# Reading a nanobody's interface with a fructose phosphotransferase

The target is protein-N(pi)-phosphohistidine--D-fructose phosphotransferase, or possibly one domain of it, a component of the bacterial system that phosphorylates fructose during uptake. The site combines strands, loops and helices, with hydrophobic side chains scattered among charged ones.

Target sequence: MNSSLPLNNLEYMMNIVGITACTAGIAHTYIAKEKLIQAALSLGHSIKVETQGSIGVDDKLSPEDIANADIVILATDIGIGGLERFKNKHVVEVPIATVVKSPKSLIQKIQEKMQK

Starting binder, a 126-residue nanobody: QVQLQESGGGLVAAGGSLRLSCAASGNTDSISATGWYRQAPGKERELVASISSRGNTYYADSVKGRFTISRDNAKNTVYLAMASLKPEDTAVYYCAANVWNDGGVRIWLLGNYEYWGQGTQVTVSS

Numbering runs sequentially along each chain and follows no antibody scheme. All structures and binding effects here are computed, and would need confirming by experiment. Each variant is made from the best design so far, which I call the working design.

## 1. S to Y at position 52

We start in the binder's CDR2, where S52 hydrogen-bonds to target E93. The computed result of putting tyrosine here is weaker binding, so serine stays.

The variant has no reliable pose from which to read new contacts. My guess is that the ring is too bulky and carries its hydroxyl too far out to replace that of serine.

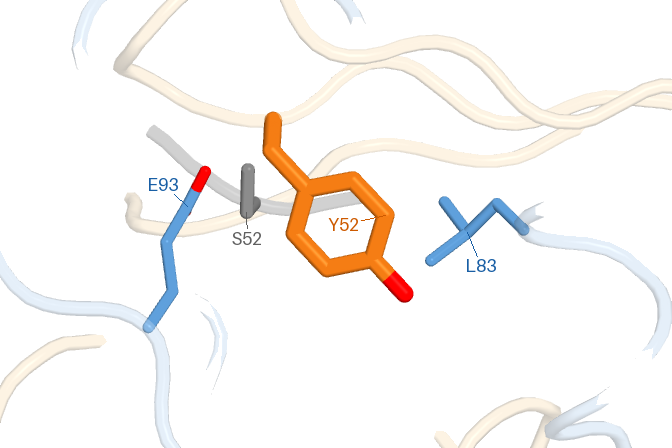
S to Y at binder position 52 beside target L83 and E93, with the old side chain in gray, the new one in orange and target residues in blue. These views use one predicted model apiece and draw its polar contacts as dashes; a bond that most other predictions lack is treated as absent in the text.

## 2. W to Y at position 108

In CDR3, binder W108 lies against target V91, and the two share a main-chain hydrogen bond. The tyrosine form is predicted to perform better against the target than the working design, and it is carried forward.

Y108 preserves both interactions with V91, and also rests against target E93 and hydrogen-bonds to it. The pose shifts, bringing binder R54 onto target P95, binder V105 onto target V92 and binder I107 onto target H90, while binder D102 stops packing against target K109. Tyrosine probably suits this spot because it offers a ring to the valine and a hydroxyl to the carboxylate, though the shift may contribute too.

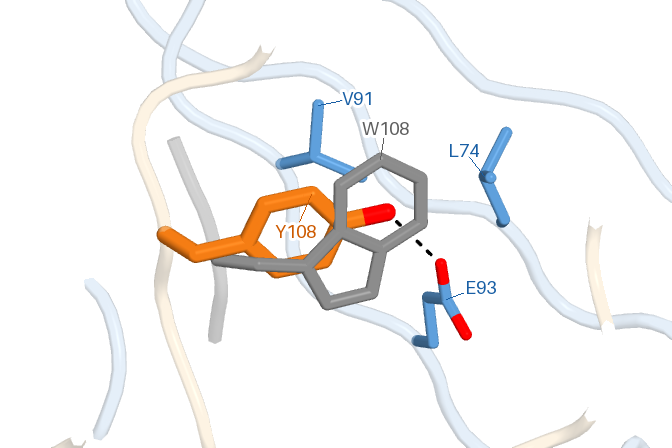
W to Y at binder position 108, with target L74, V91 and E93.

## 3. N to S at position 56 and V to I at position 105

Binder N56 hydrogen-bonds to target E93 and the backbone of I80, and leans on L83 and E93. Binder V105 touches target V92 and K109. Put simply, the two swaps are expected to make the binder stick much more tightly, and both join the working design.

S56 retains the hydrogen bonds and the L83 contact, and trades packing against E93 for packing against I80. I105 keeps its neighbors, reaches target I110 and adds a backbone hydrogen bond to target K113. Binder Y108 loses its packing against E93. A shorter side chain may let CDR2 sit closer while isoleucine buries more surface, but neither swap can be credited alone.

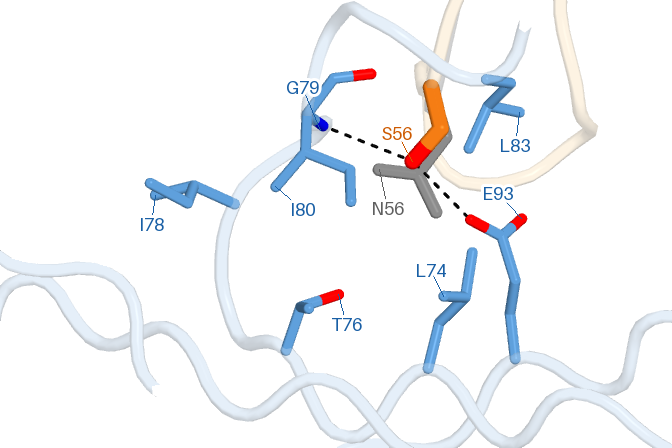
N to S at binder position 56, among target residues including I80, L83 and E93.

## 4. L to D at position 110

Binder L110 nestles against target L83, F86 and K87, and its main chain hydrogen-bonds to that of N88 and K89. Against the working design, aspartate loses heavily on predicted binding, so we keep leucine.

No dependable pose emerges. The likely trouble is that a carboxylate would have to shed water to enter a largely nonpolar patch, at a cost that nearby K87 apparently cannot repay.

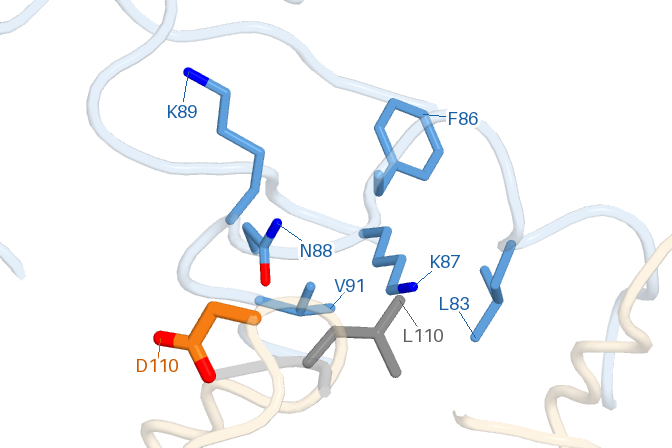
L to D at binder position 110, with the variant laid onto the earlier pose beside target L83, F86, K87, N88, K89 and V91.

## 5. S to T at position 52

This swap adds a methyl group to binder S52, a hydrogen-bond partner of target E93. Assessed with threonine, the binder is predicted to underperform the working design, and serine remains.

T52 still makes the hydrogen bond, so the contacts do not explain the loss. Taken with the tyrosine result, it suggests there is little spare room here.

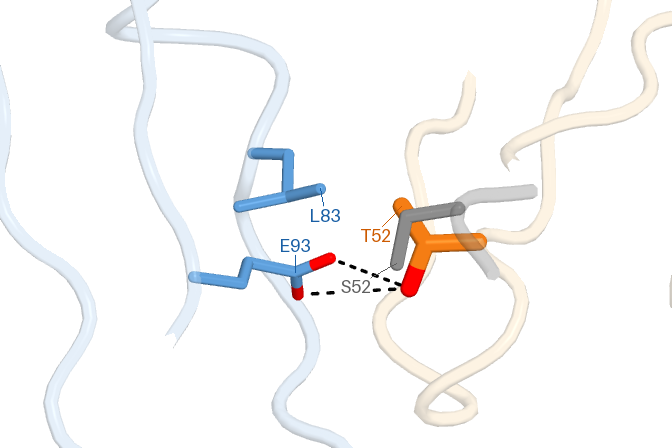
S to T at binder position 52, with target L83 and E93.

## 6. N to D at position 98

Binder N98, near the start of CDR3, has no persistent contact with the target. With aspartate here, computed binding is much tighter, and D98 enters the working design.

D98 makes no lasting contact either, and the changes appear further along the loop. Binder W100 and D102 now pack against target K109, and D102 moves its salt bridge from target K113 to K109. Binder I105 lets go of target I110, and binder I107 of target H90. Aspartate may reshape the loop, or its charge may favor the target's lysines from a distance, but both explanations are inferences.

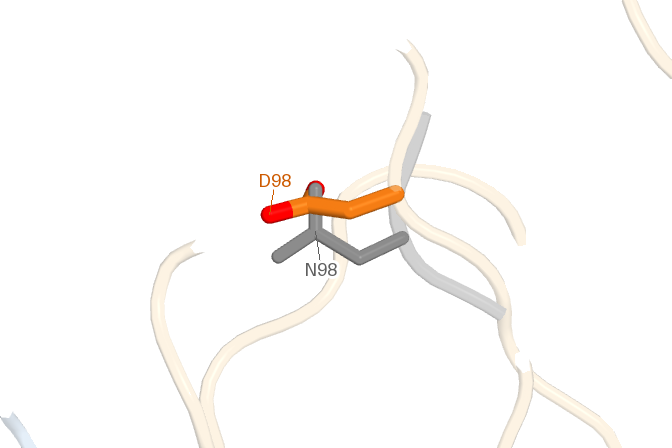
N to D at binder position 98, with no target residue near enough to be drawn.

## 7. S to T at position 56

Binder S56 fits against target I80 and L83 and hydrogen-bonds to E93 and the I80 backbone. The threonine form is predicted to perform far worse than the working design, and is set aside.

T56 reproduces all of those contacts. Next door, however, binder T57 loses its main-chain hydrogen bond to target G82. Binder W100 also leaves target K109, while binder Y108 picks up target L83. I suspect the extra methyl nudges CDR2 out of line with the target's loop.

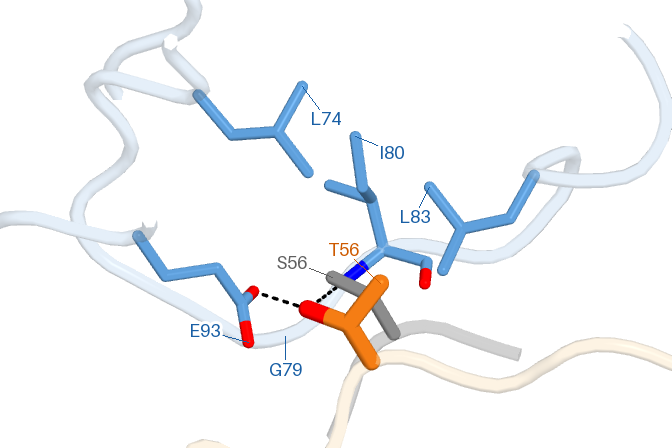
S to T at binder position 56, with target L74, G79, I80, L83 and E93.

## 8. D to S at position 102

In CDR3, binder D102 lies against target K109 and forms a salt bridge with it. In short, serine is expected to make the binder hold less tightly, so aspartate stays.

S102 finds no steady partner on the target. The simplest reading is that a short, neutral side chain cannot replace the attraction between carboxylate and lysine.

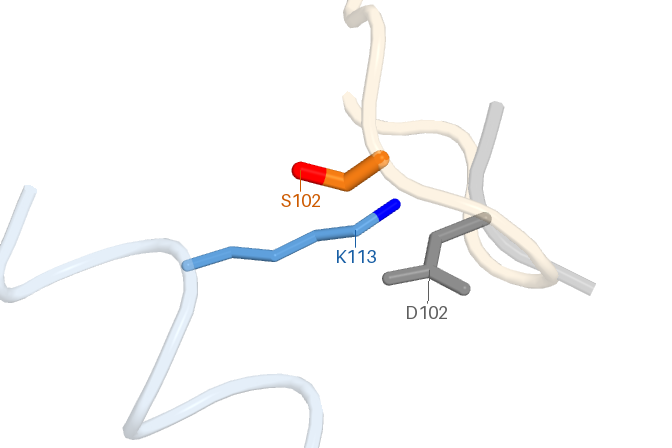
D to S at binder position 102 near target K113, with the old binder laid onto the new pose.

## 9. G to S at position 55

Binder G55, in CDR2, only grazes target G79 and I80. Against the working design, serine likely ties on predicted binding, and glycine is retained.

S55 brushes the same residues just as lightly, which may be why a small side chain is tolerated. Binder S56 loses its hydrogen bond to target E93, with no evident net cost.

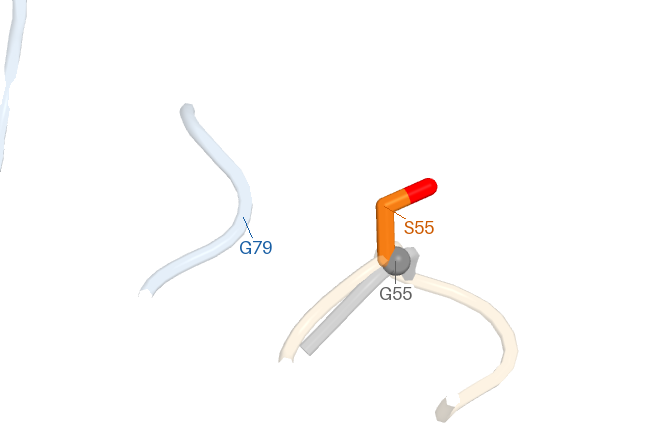
G to S at binder position 55, with target G79.

## 10. L to I at position 109

Binder L109, in CDR3, stretches across target N88, K89 and H90. With isoleucine in its place, the binder falls short of the working design in modelled binding, and the swap is dropped.

I109 touches only H90. The two side chains are isomers, so shape is the probable cause: branching closer to the backbone seems to leave N88 and K89 uncovered.

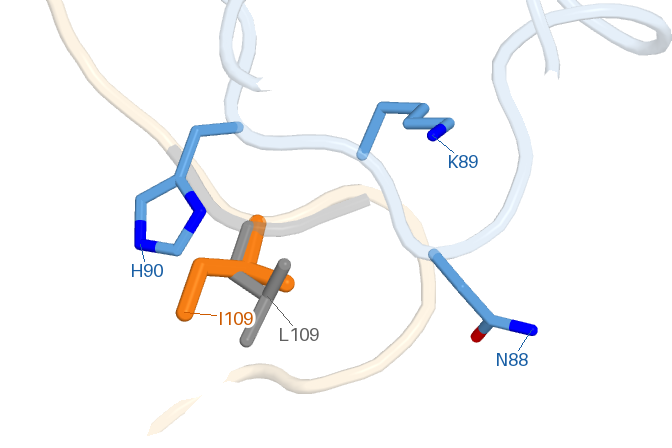
L to I at binder position 109, with target N88, K89 and H90.

## 11. S to R at position 52

Here arginine replaces binder S52, whose hydroxyl bonds to target E93. Computed binding is much weaker, and the working design keeps serine.

One might expect a salt bridge to E93, but no trustworthy pose is found. Tyrosine, threonine and arginine are all larger than serine, so crowding is a plausible common cause that even a complementary charge does not overcome.

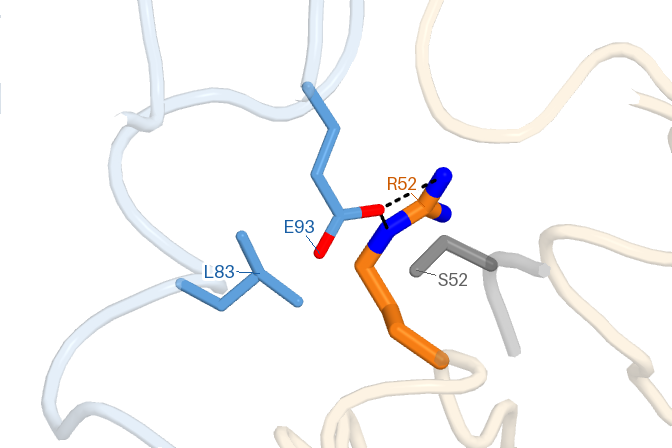
S to R at binder position 52, with target L83 and E93.

## 12. S to F at position 56 and R to K at position 106

Binder S56 touches target I80 and L83 and hydrogen-bonds to I80 and E93, while binder R106 pairs its backbone with that of E93. Against the target, the doubly swapped form is expected to fare far worse than the working design, and neither swap is kept.

K106 preserves the backbone bond. F56 rests on target L74 and L83 but makes none of serine's hydrogen bonds, and binder T57 loses its main-chain bonds to target I80, G82 and L83. This suggests the ring pries CDR2 away, although a contribution from lysine cannot be excluded.

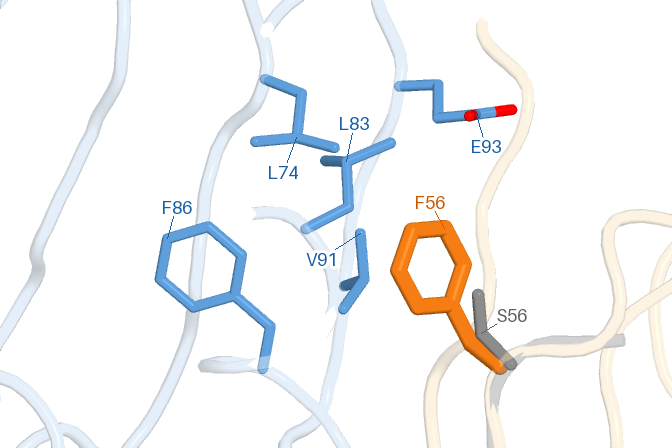
S to F at binder position 56, with the old binder laid onto the new pose beside target L74, L83, F86, V91 and E93.

## 13. S to D at position 56

This variant puts aspartate where binder S56 meets target I80, L83 and E93. Put plainly, the swap is predicted to loosen the binder's grip greatly, so serine stays.

The pose is too uncertain to interpret. Chemically, a hydrogen-bond donor has become a negative charge facing a glutamate and flanked by hydrophobic residues, so repulsion and the cost of burial are both likely.

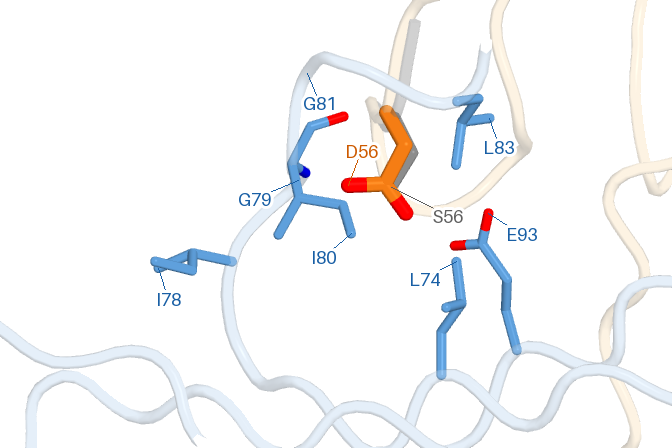
S to D at binder position 56, with the variant laid onto the earlier pose among target residues including I80, L83 and E93.

## 14. D to Y at position 102

Tyrosine now replaces binder D102, which packs and pairs its charge with target K109. Set against the working design, this variant likely loses on computed binding, and it goes no further.

Y102 leans on target E112 instead, and binder W100 also loses touch with K109. As with serine, the missing negative charge is the probable cause, and the ring's new contact does not appear to compensate.

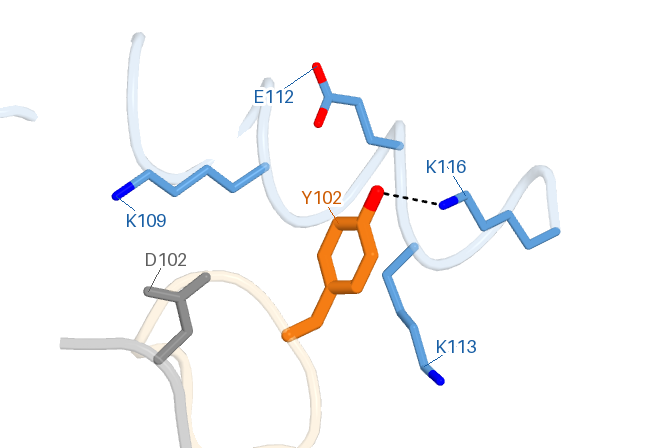
D to Y at binder position 102, with the old binder laid onto the new pose beside target K109, E112, K113 and K116.

## 15. Y to E at position 108 and L to Y at position 109

Binder Y108 covers target V91 and E93, hydrogen-bonding to E93 and to the V91 backbone. Binder L109 spans target N88, K89 and H90. Assessed with both swaps, the binder is predicted to underperform the working design by a wide margin, and both are discarded.

There is no convincing pose to inspect. Glutamate could repel E93, and tyrosine could be too large for leucine's place, but their effects cannot be separated.

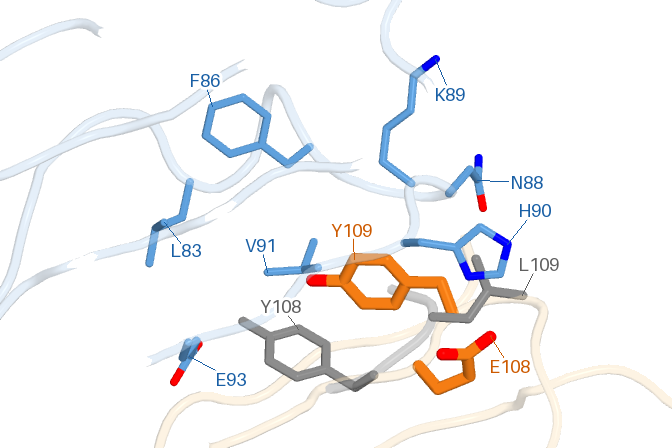
Y to E at binder position 108 and L to Y at 109, among target residues including N88, K89, H90, V91 and E93.

## 16. G to D at position 104

Binder G104, in CDR3, makes only glancing contact with target E93, V94 and P95. Computed binding with aspartate is essentially unaltered, so the working design stands.

D104 settles against target P95, while binder W100 loses its contact with target K109. These changes may offset each other, or both may be minor.

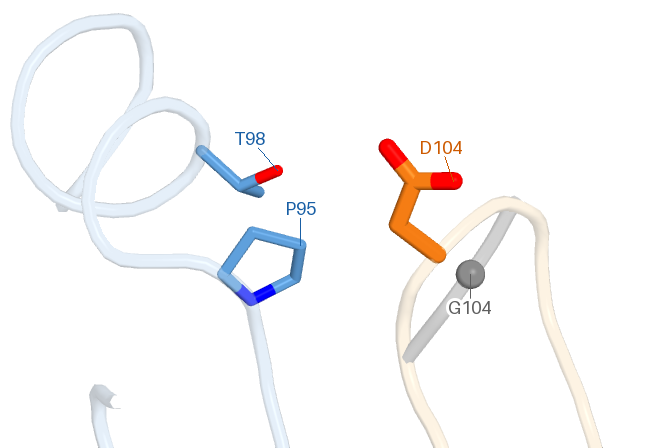
G to D at binder position 104, with target P95 and T98.

## What this target wants from a binder

The best design overall is variant 6, which carries N to S at position 56, N to D at 98, V to I at 105 and W to Y at 108. Its interface is modelled with confidence, and its predicted binding is far better than that of the starting nanobody.

Final sequence: QVQLQESGGGLVAAGGSLRLSCAASGNTDSISATGWYRQAPGKERELVASISSRGSTYYADSVKGRFTISRDNAKNTVYLAMASLKPEDTAVYYCAADVWNDGGIRIYLLGNYEYWGQGTQVTVSS

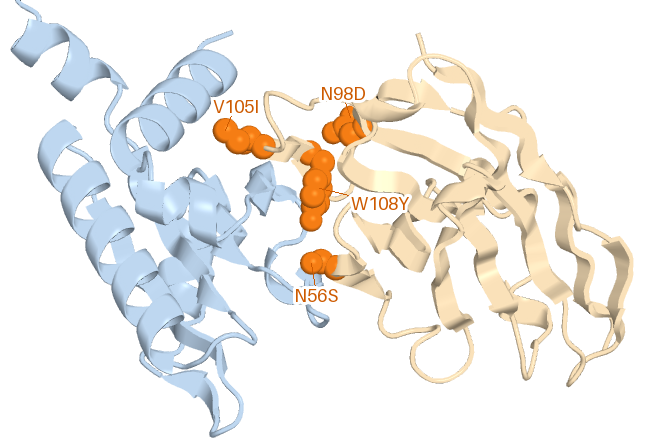
The whole final complex, with the target in pale blue, the binder in pale orange and side chains that differ from the start as orange spheres.

The predictions favor neutral hydroxyl groups around target E93: serine at binder positions 52 and 56, and tyrosine at 108, whose ring also covers target V91. Main-chain hydrogen bonds frame this center, joining binder T57 to target I80, G82 and L83, and binder R106, Y108 and L110 to the target stretch from N88 to E93.

They also favor leucine at binder position 109, across target N88 to H90, and at 110, against target L83 and F86. Binder I105 ends up against target L106, though its benefit is never separated from that of S56. Aspartate is preferred at binder position 102, opposite target K109, and at 98, where it seems to act indirectly. The salt bridge from binder K64 to target E84 and the packing of binder W100 and I107 against target K113 also feature, but no swap tests those binder positions.

The predictions argue against enlarging binder residues 52 or 56, placing an acid at 56, 110 or possibly 108, using isoleucine at 109, and removing the charge at 102. Serine at 55 and aspartate at 104 are tolerated, with no expected gain in binding.